The target is a YHS domain protein from Leptospira, possibly just one domain of it. Its binding site spans helices and loops, forming a tyrosine-rich patch bordered by charged side chains.

Target sequence: MNKSYFFPILFLLFLDCSGRQLVDPIFKANGKTAIHGYDVVAYFTESKPKEGNPKFNYLWKGAEWRFSSEKNLETFKKSPDKFTPQYGGYCAYAMRDGEAYETDPKAWKIVSGKLYLNYNEKVHGFWEKDVPGNIVKADRQWKVLPIKEIKP

Starting minibinder, 69 residues: QEEELLERFELIIRRLRRRLKRRRARRKRRGDSGGDEEERKEISKLIEELFEFQFLYEEYKKKFEEEQQ

Modelled complex:
Amino acid sequence: MNKSYFFPILFLLFLDCSGRQLVDPIFKANGKTAIHGYDVVAYFTESKPKEGNPKFNYLWKGAEWRFSSEKNLETFKKSPDKFTPQYGGYCAYAMRDGEAYETDPKAWKIVSGKLYLNYNEKVHGFWEKDVPGNIVKADRQWKVLPIKEIKP
Amino acid sequence: QEEELLERFELIIRRLRRRLKRRRARRKRRGDSGGDEEERKEISKLIEELFEFQFLYEEYKKKFEEEQQ
């Protein structure tokens, strides 16, 4: 296969402006609840996935965030960006290719104060084989992903 | 030989992504709330298989490039 046939294939990919749908800034389970309703503050304070309670909720960036305590809710409200998972909570492995895939709250890791999530625990295993390299790739893609603007 | 194998892997990955995008788009149009459990399991299996294949391909490519050094 020579290079000239590769360029027509790449050109077809550029034709699809209609294929670039805006991505929601936050992964929402069932179109509503951020990160399956798990308390994102608890990953930092308790080092474990912990389900939130619907009564401790906060609407932010188009998603309902839930927390396991009033304290964690108030902590998030003061500094939401500090506790929000990288890439809006989409799979950090898939984001290496600019793809926004759902995640499993049990497939998590904090690296340098930042929370990363993966599709499931098996994919988490793939991601862990080169954490720095995977983060560089995903950071690059997230920066150029067409993110939907959501007003406060 | 090995360059051709790498090119074949890239084509397979691209094809799997397109197939998966089409299936996910169909499911989204029908909504998640009443979805067929069997279809959900099938889509989840395809996603995991895509990521596993991508992982194996990238490990192979890395090894090939290191041997070229």

All structures and outcomes here are computed, so experiments might tell a different story. Residues numbered up to 69 are the binder's unless labelled otherwise; higher numbers are the target's. Each candidate is built on and compared with the template, the best design so far.

## Candidate 1

On the binder's second helix, Ile47 rests against Tyr101 and Tyr119, Glu48 bonds with Asn120 and Lys122, and Glu58 pairs with Arg96. Is there any binding penalty from Ile47Leu + Glu48Asp + Glu58Ser?

Result: Yes, a large predicted penalty. Leu47 loses Tyr119 and the binder shifts. Asp48 and Ser58 make hydrogen bonds but no salt bridges, perhaps because Asp is too short and Ser is uncharged.

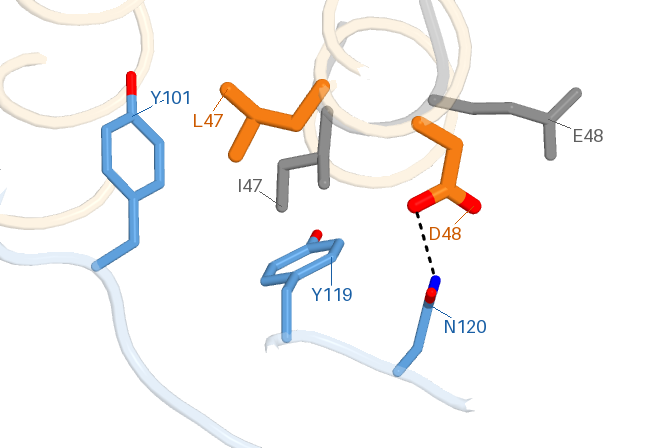
Glu48Asp and Ile47Leu near Tyr101, Tyr119 and Asn120, the old binder overlaid on the new pose (old side chains gray, new orange, target blue). The close-ups each come from a single predicted structure, whose polar contacts are dashed; the text goes by what most predictions agree on, which may be fewer bonds.

## Candidate 2

Glu48 holds Asn120 and Lys122, Phe51 nestles among Tyr93, Ala94, Tyr101, Tyr119 and Val123, and Gln54 hydrogen-bonds to Asp97. Does Glu48Thr + Phe51His + Gln54Ser lose or gain affinity?

Result: It loses a great deal of predicted affinity. Thr48 keeps Asn120 without the salt bridge, and Ser54 misses Asp97. His51 brings a polar ring into a largely nonpolar pocket. Any of these could contribute.

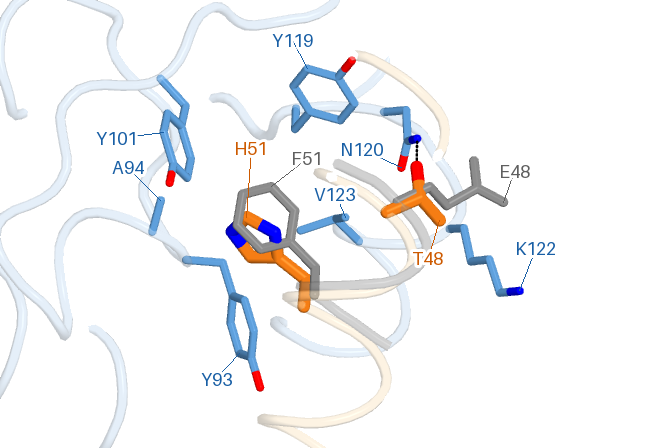
Phe51His and Glu48Thr with Tyr93, Tyr101, Asn120 and Lys122.

## Candidate 3

Arg24, on the first helix, touches Tyr101 and the Ala100 backbone; Glu52 meets Lys122 and Phe126; Gln54 bonds to Asp97. How does Arg24Leu + Glu52Leu + Gln54Leu change affinity?

Result: It probably leaves it unchanged, by prediction. The old polar bonds disappear, though Leu52 still meets Phe126. New salt bridges, Glu58 to Lys137 and Lys62 to Asp130, may compensate. The template stays.

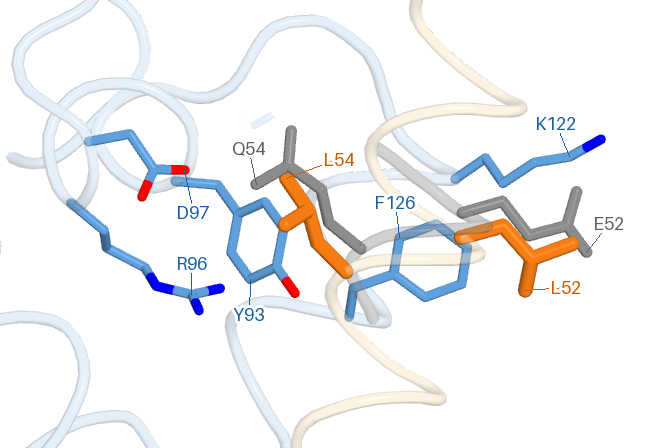
Gln54Leu and Glu52Leu with Tyr93, Asp97, Lys122 and Phe126.

## Candidate 4

Phe51 fills the pocket, Gln54 bonds to Asp97, and Phe55 lies against Phe126 and Lys129. Would binding be better or worse after Phe51Arg + Gln54Arg + Phe55Trp?

Result: Much worse, the model suggests. It finds no reliable placement, so new contacts are unknown. Burying arginine's charge at position 51 is one plausible cost.

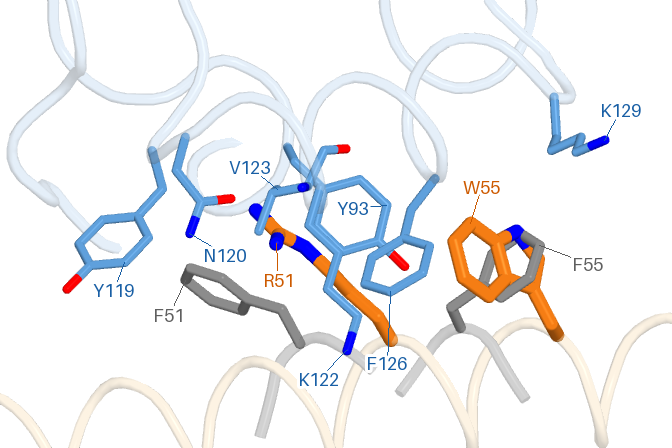
Phe55Trp and Phe51Arg, overlaid on the earlier pose, near Tyr93, Tyr119, Phe126 and Lys129.

## Candidate 5

Ile47 leans on Tyr101 and Tyr119. Does Ile47Leu alone weaken or strengthen binding?

Result: It weakens predicted binding. Leu47 touches both tyrosines too, so the contacts do not explain the loss.

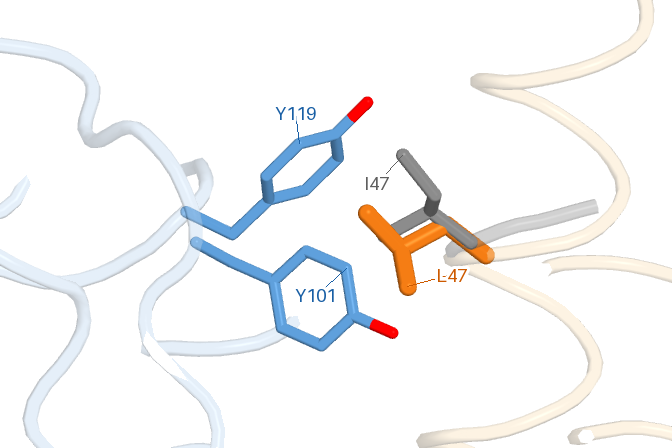
Ile47Leu beside Tyr101 and Tyr119.

## Candidate 6

Gln54 offers its amide to Asp97. Where does Gln54His stand relative to the template?

Result: Behind it in predicted binding. His54 keeps the hydrogen bond, but the binder shifts to touch the target's Phe6, Ile9 and Leu13. The first helix loses salt bridges to Asp97 and Glu99, which may be the cost.

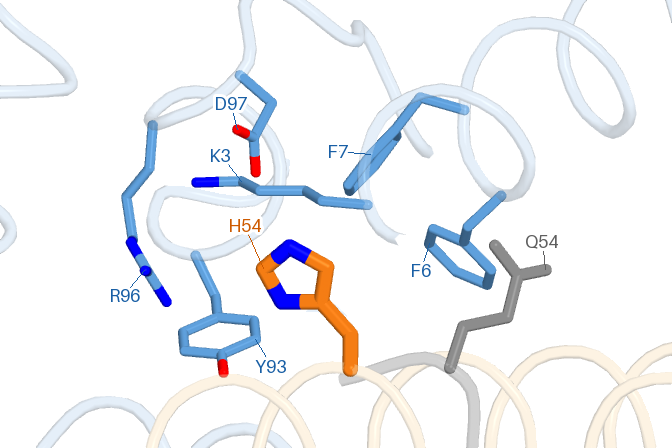
Gln54His near the target's Phe6, Tyr93 and Asp97, the old binder overlaid on the new pose.

## Candidate 7

Glu48 engages Asn120 and Lys122, Phe51 the pocket, and Phe55 both Phe126 and Lys129. Does Glu48Leu + Phe51Val + Phe55Tyr carry a binding penalty?

Result: Yes, a heavy one is predicted. Tyr55 hydrogen-bonds to Lys129, but Leu48 gives up the polar bonds and Val51 no longer reaches Ala94 or Tyr119. An underfilled pocket may be part of the reason.

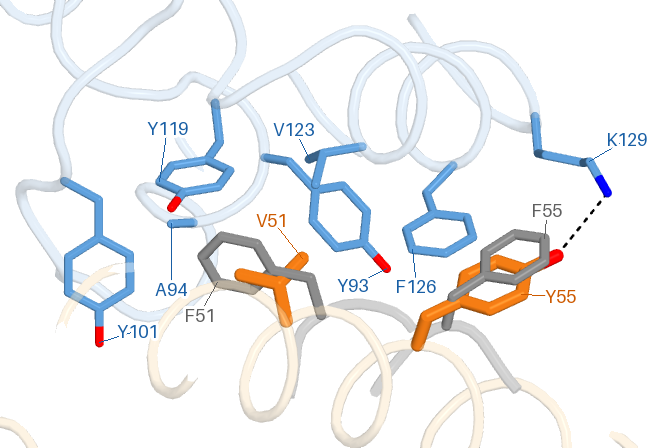
Phe51Val and Phe55Tyr with Tyr93, Tyr101, Phe126 and Lys129.

## Candidate 8

Leu11, on the first helix, has no lasting target contact; Glu48 bonds with Asn120 and Lys122, and Gln54 with Asp97. Can you tell whether Leu11Trp + Glu48Tyr + Gln54Phe loses or gains affinity?

Result: It loses predicted affinity sharply, and no dependable bound arrangement emerges. Bulky rings may suit the site's polar rim poorly, though no single replacement can be blamed.

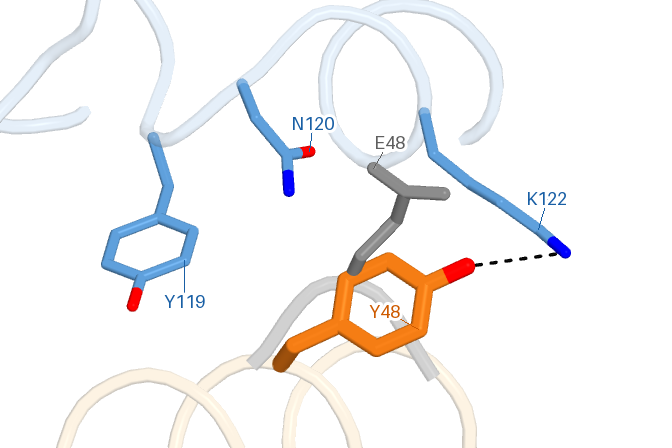
Glu48Tyr with Tyr119, Asn120 and Lys122.

## Candidate 9

Ile47 sits against Tyr101 and Tyr119. How does Ile47Trp change affinity?

Result: It probably lowers it, according to the model. Trp47 touches Glu99 and Tyr101 but leaves Tyr119, while Leu20 and Arg24 come off Tyr101. The large ring may crowd its neighbours away.

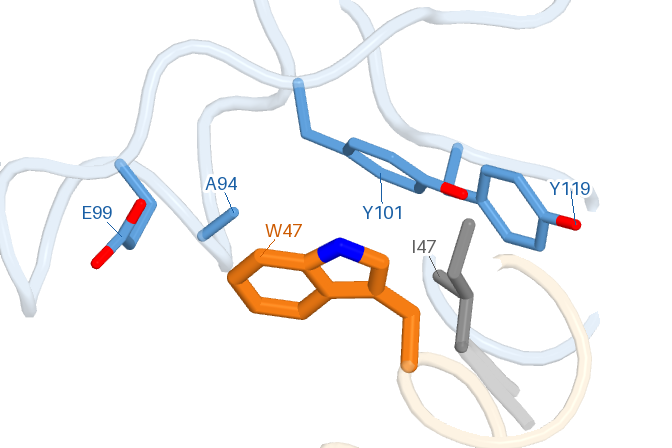
Ile47Trp among Ala94, Glu99, Tyr101 and Tyr119.

## Candidate 10

Leu20 presses on Tyr101 from the first helix. Would the binder bind better or worse after Leu20Ile?

Result: Better, by prediction, and this becomes the template. Ile20 only grazes Tyr101. Arg17 takes over Glu99 from Lys21, Glu58 gains Lys137, and Glu48 leaves Lys122 to lie against Asn120. The benefit may be indirect, through this rearrangement.

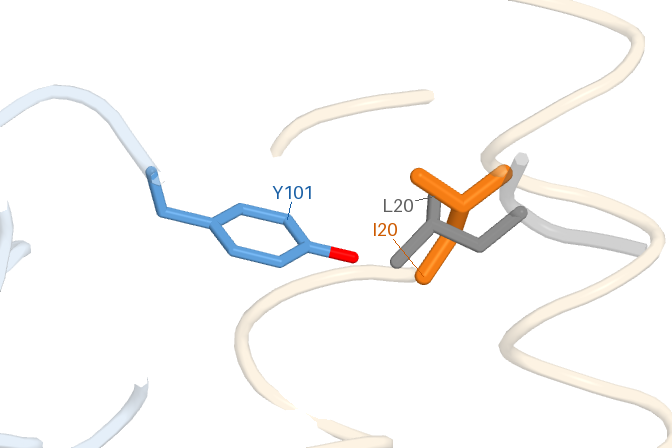
Leu20Ile beside Tyr101.

## Candidate 11

Ser44, on the second helix, hydrogen-bonds to Tyr119. Does Ser44Pro weaken or strengthen binding?

Result: Neither; predicted binding is steady. Pro44 bonds to Tyr119 through its backbone and Glu48 regains Lys122, so the serine hydroxyl seems dispensable. The replacement is not kept.

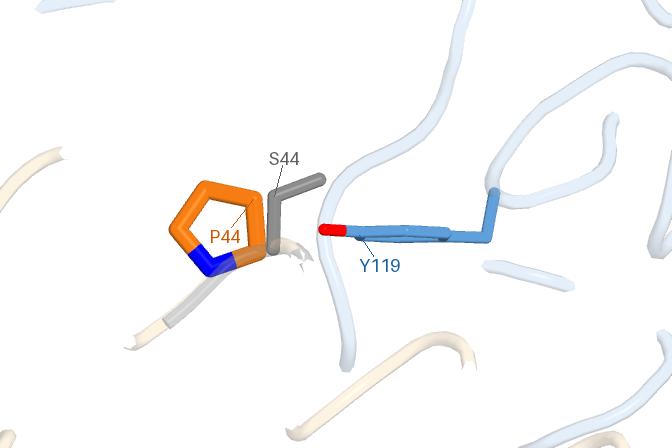
Ser44Pro beside Tyr119.

## Candidate 12

Arg24 touches Tyr101, Phe51's pocket now includes Phe126, and Glu58 bridges Arg96 and Lys137. Where does Arg24Lys + Phe51His + Glu58Asp stand against the template?

Result: Far behind in modelled binding. Lys24 merely brushes the target, His51 loses Ala94, and the shorter Asp58 keeps only Arg96. Histidine is again a suspect, but its effect is not separated here.

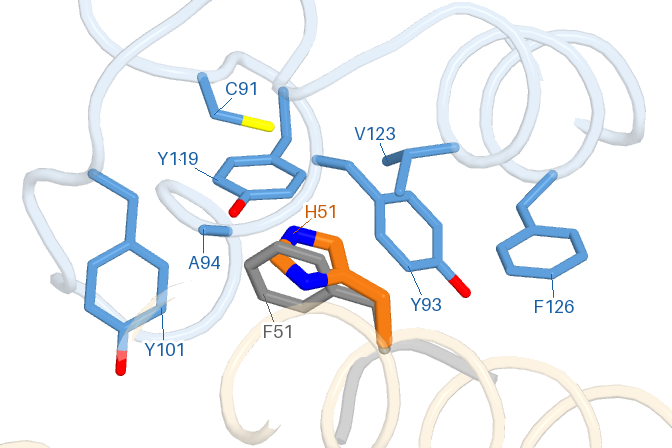
Phe51His among Tyr93, Ala94, Tyr101, Tyr119 and Phe126.

## Candidate 13

Ile20 grazes Tyr101, Glu48 bonds to Asn120, and Glu58 pairs with Arg96 and Lys137. Any binding penalty from Ile20Ala + Glu48Leu + Glu58Ala?

Result: Yes, a penalty is predicted. Ala20 still skims Tyr101, Leu48 rests on Lys122 without bonding to Asn120, and Ala58 falls out of contact. Removing acids that face a positively charged rim is a likely cost.

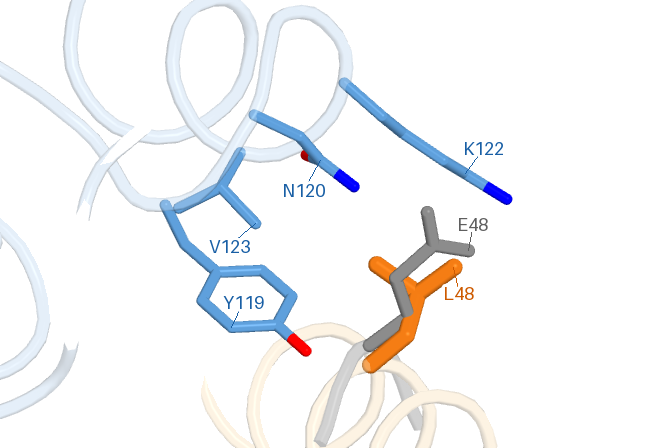
Glu48Leu with Tyr119, Asn120, Lys122 and Val123.

## Candidate 14

Glu52 pairs with Lys122 and lies against Phe126. Does Glu52Lys lose or gain affinity?

Result: Neither gain nor loss is predicted, and the template stays. Lys52 still meets Phe126, while Glu48 picks up Lys122, which may cushion the charge reversal.

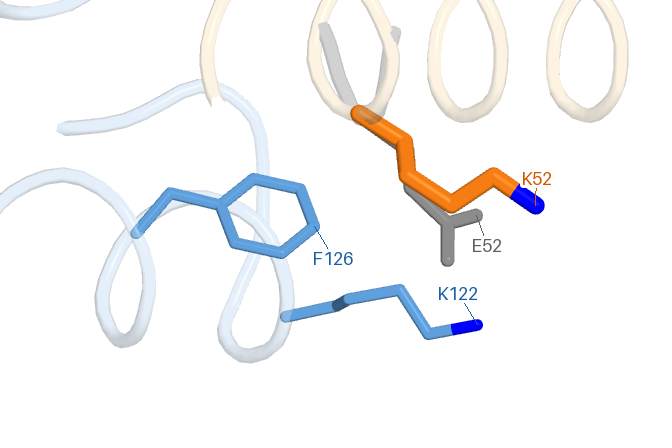
Glu52Lys with Lys122 and Phe126.

## Candidate 15

Phe51 contacts the pocket's tyrosines along with Ala94, Val123 and Phe126. How does Phe51His alone change affinity?

Result: It probably lowers it, and the predicted drop is large. His51 keeps the tyrosines and Val123 but loses Ala94 and Phe126. A ring is apparently not enough: burying histidine's nitrogens likely sacrifices hydrogen bonds to water for little return.

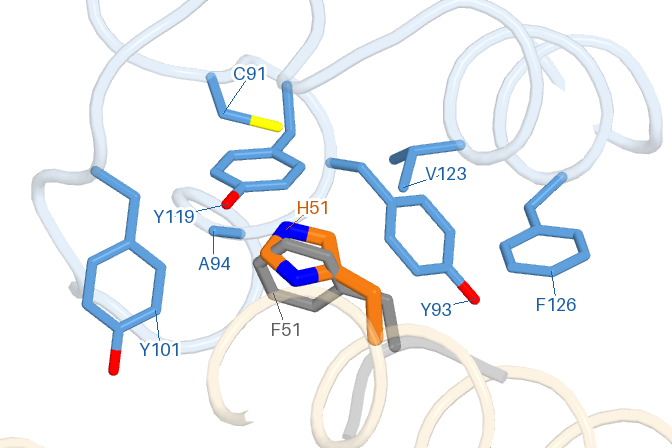
Phe51His with Tyr93, Ala94, Tyr101, Val123 and Phe126.

## Candidate 16

Glu48 lies against Asn120 and hydrogen-bonds to it. Would binding be better or worse after Glu48Arg?

Result: Worse, apparently, in the model. Arg48 trades Asn120 for Tyr119, Ser44 loses its hydrogen bond, and Phe51 and Glu52 leave Phe126. The missing Asn120 bond and repulsion from Lys122 may both matter.

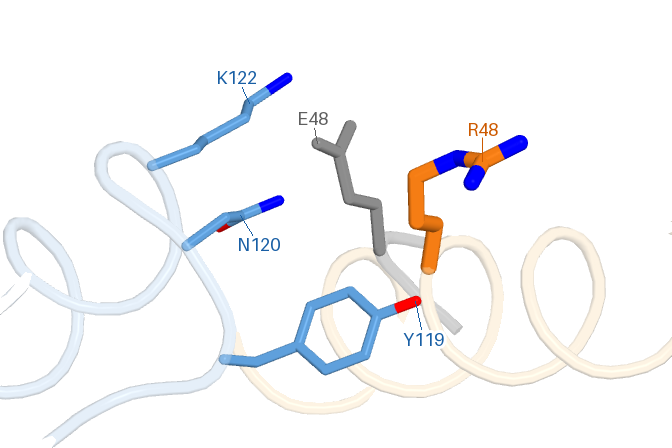
Glu48Arg with Tyr119, Asn120 and Lys122.

## Candidate 17

Gly34 sits in a loop without lasting target contact, Ile47 meets Tyr101 and Tyr119, and Phe51 occupies the pocket. Does Gly34Lys + Ile47Lys + Phe51Leu weaken or strengthen binding?

Result: It strengthens predicted binding and becomes the template. Lys47 keeps both tyrosines and adds a salt bridge to Glu102, Leu51 retains the pocket except Phe126, and Lys34 stays unengaged. Lysine's long carbon chain and charged tip plausibly suit position 47, while leucine keeps the pocket nonpolar, but the credit cannot be divided.

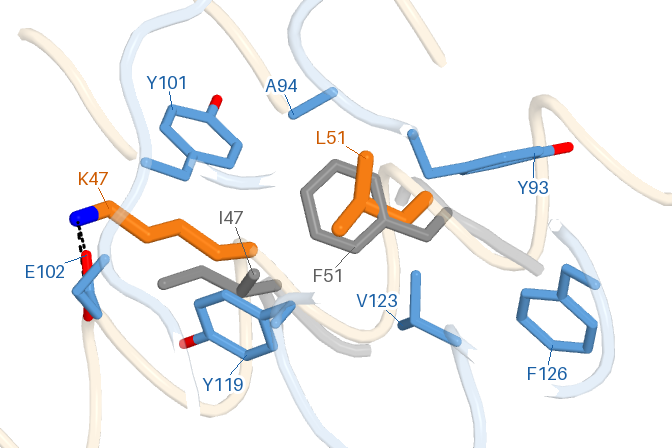
Phe51Leu and Ile47Lys with Tyr93, Tyr101, Glu102 and Tyr119.

## What this target wants

Candidate 17 is the overall best, carrying Leu20Ile + Gly34Lys + Ile47Lys + Phe51Leu. It is predicted to bind far better than the start, with a confidently modelled interface.

Final sequence: QEEELLERFELIIRRLRRRIKRRRARRKRRGDSKGDEEERKEISKLKEELLEFQFLYEEYKKKFEEEQQ

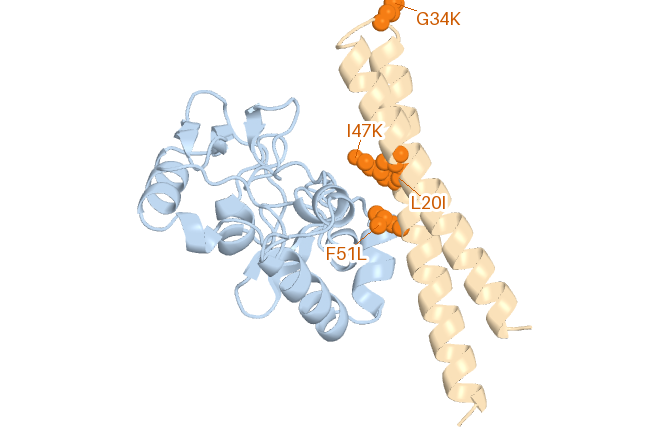
The final complex, target pale blue and binder pale orange, with side chains that differ from the start as orange spheres.

The predictions favor an interface carried by the binder's second helix. At its centre, position 51 wants a sizeable nonpolar side chain, Phe or Leu, with Phe55 covering Tyr93, Phe126 and Lys129 nearby. Position 47 takes Ile or, in the best combination, a Lys that reaches Glu102.

Around that core, they favor matched polar partners: Glu48 for Asn120 and Lys122, and Glu58 for Arg96 and Lys137. On the first helix, Arg17 pairs with Asp97, and Ile is preferred to Leu at 20. Positions 44 and 52 tolerate the replacements tried.

The predictions argue most clearly against His at 51, and also against Leu or Trp at 47, Arg at 48 and His at 54. Val or Arg at 51 and shorter side chains at 58 look unfavorable too, though that evidence comes only from combined replacements.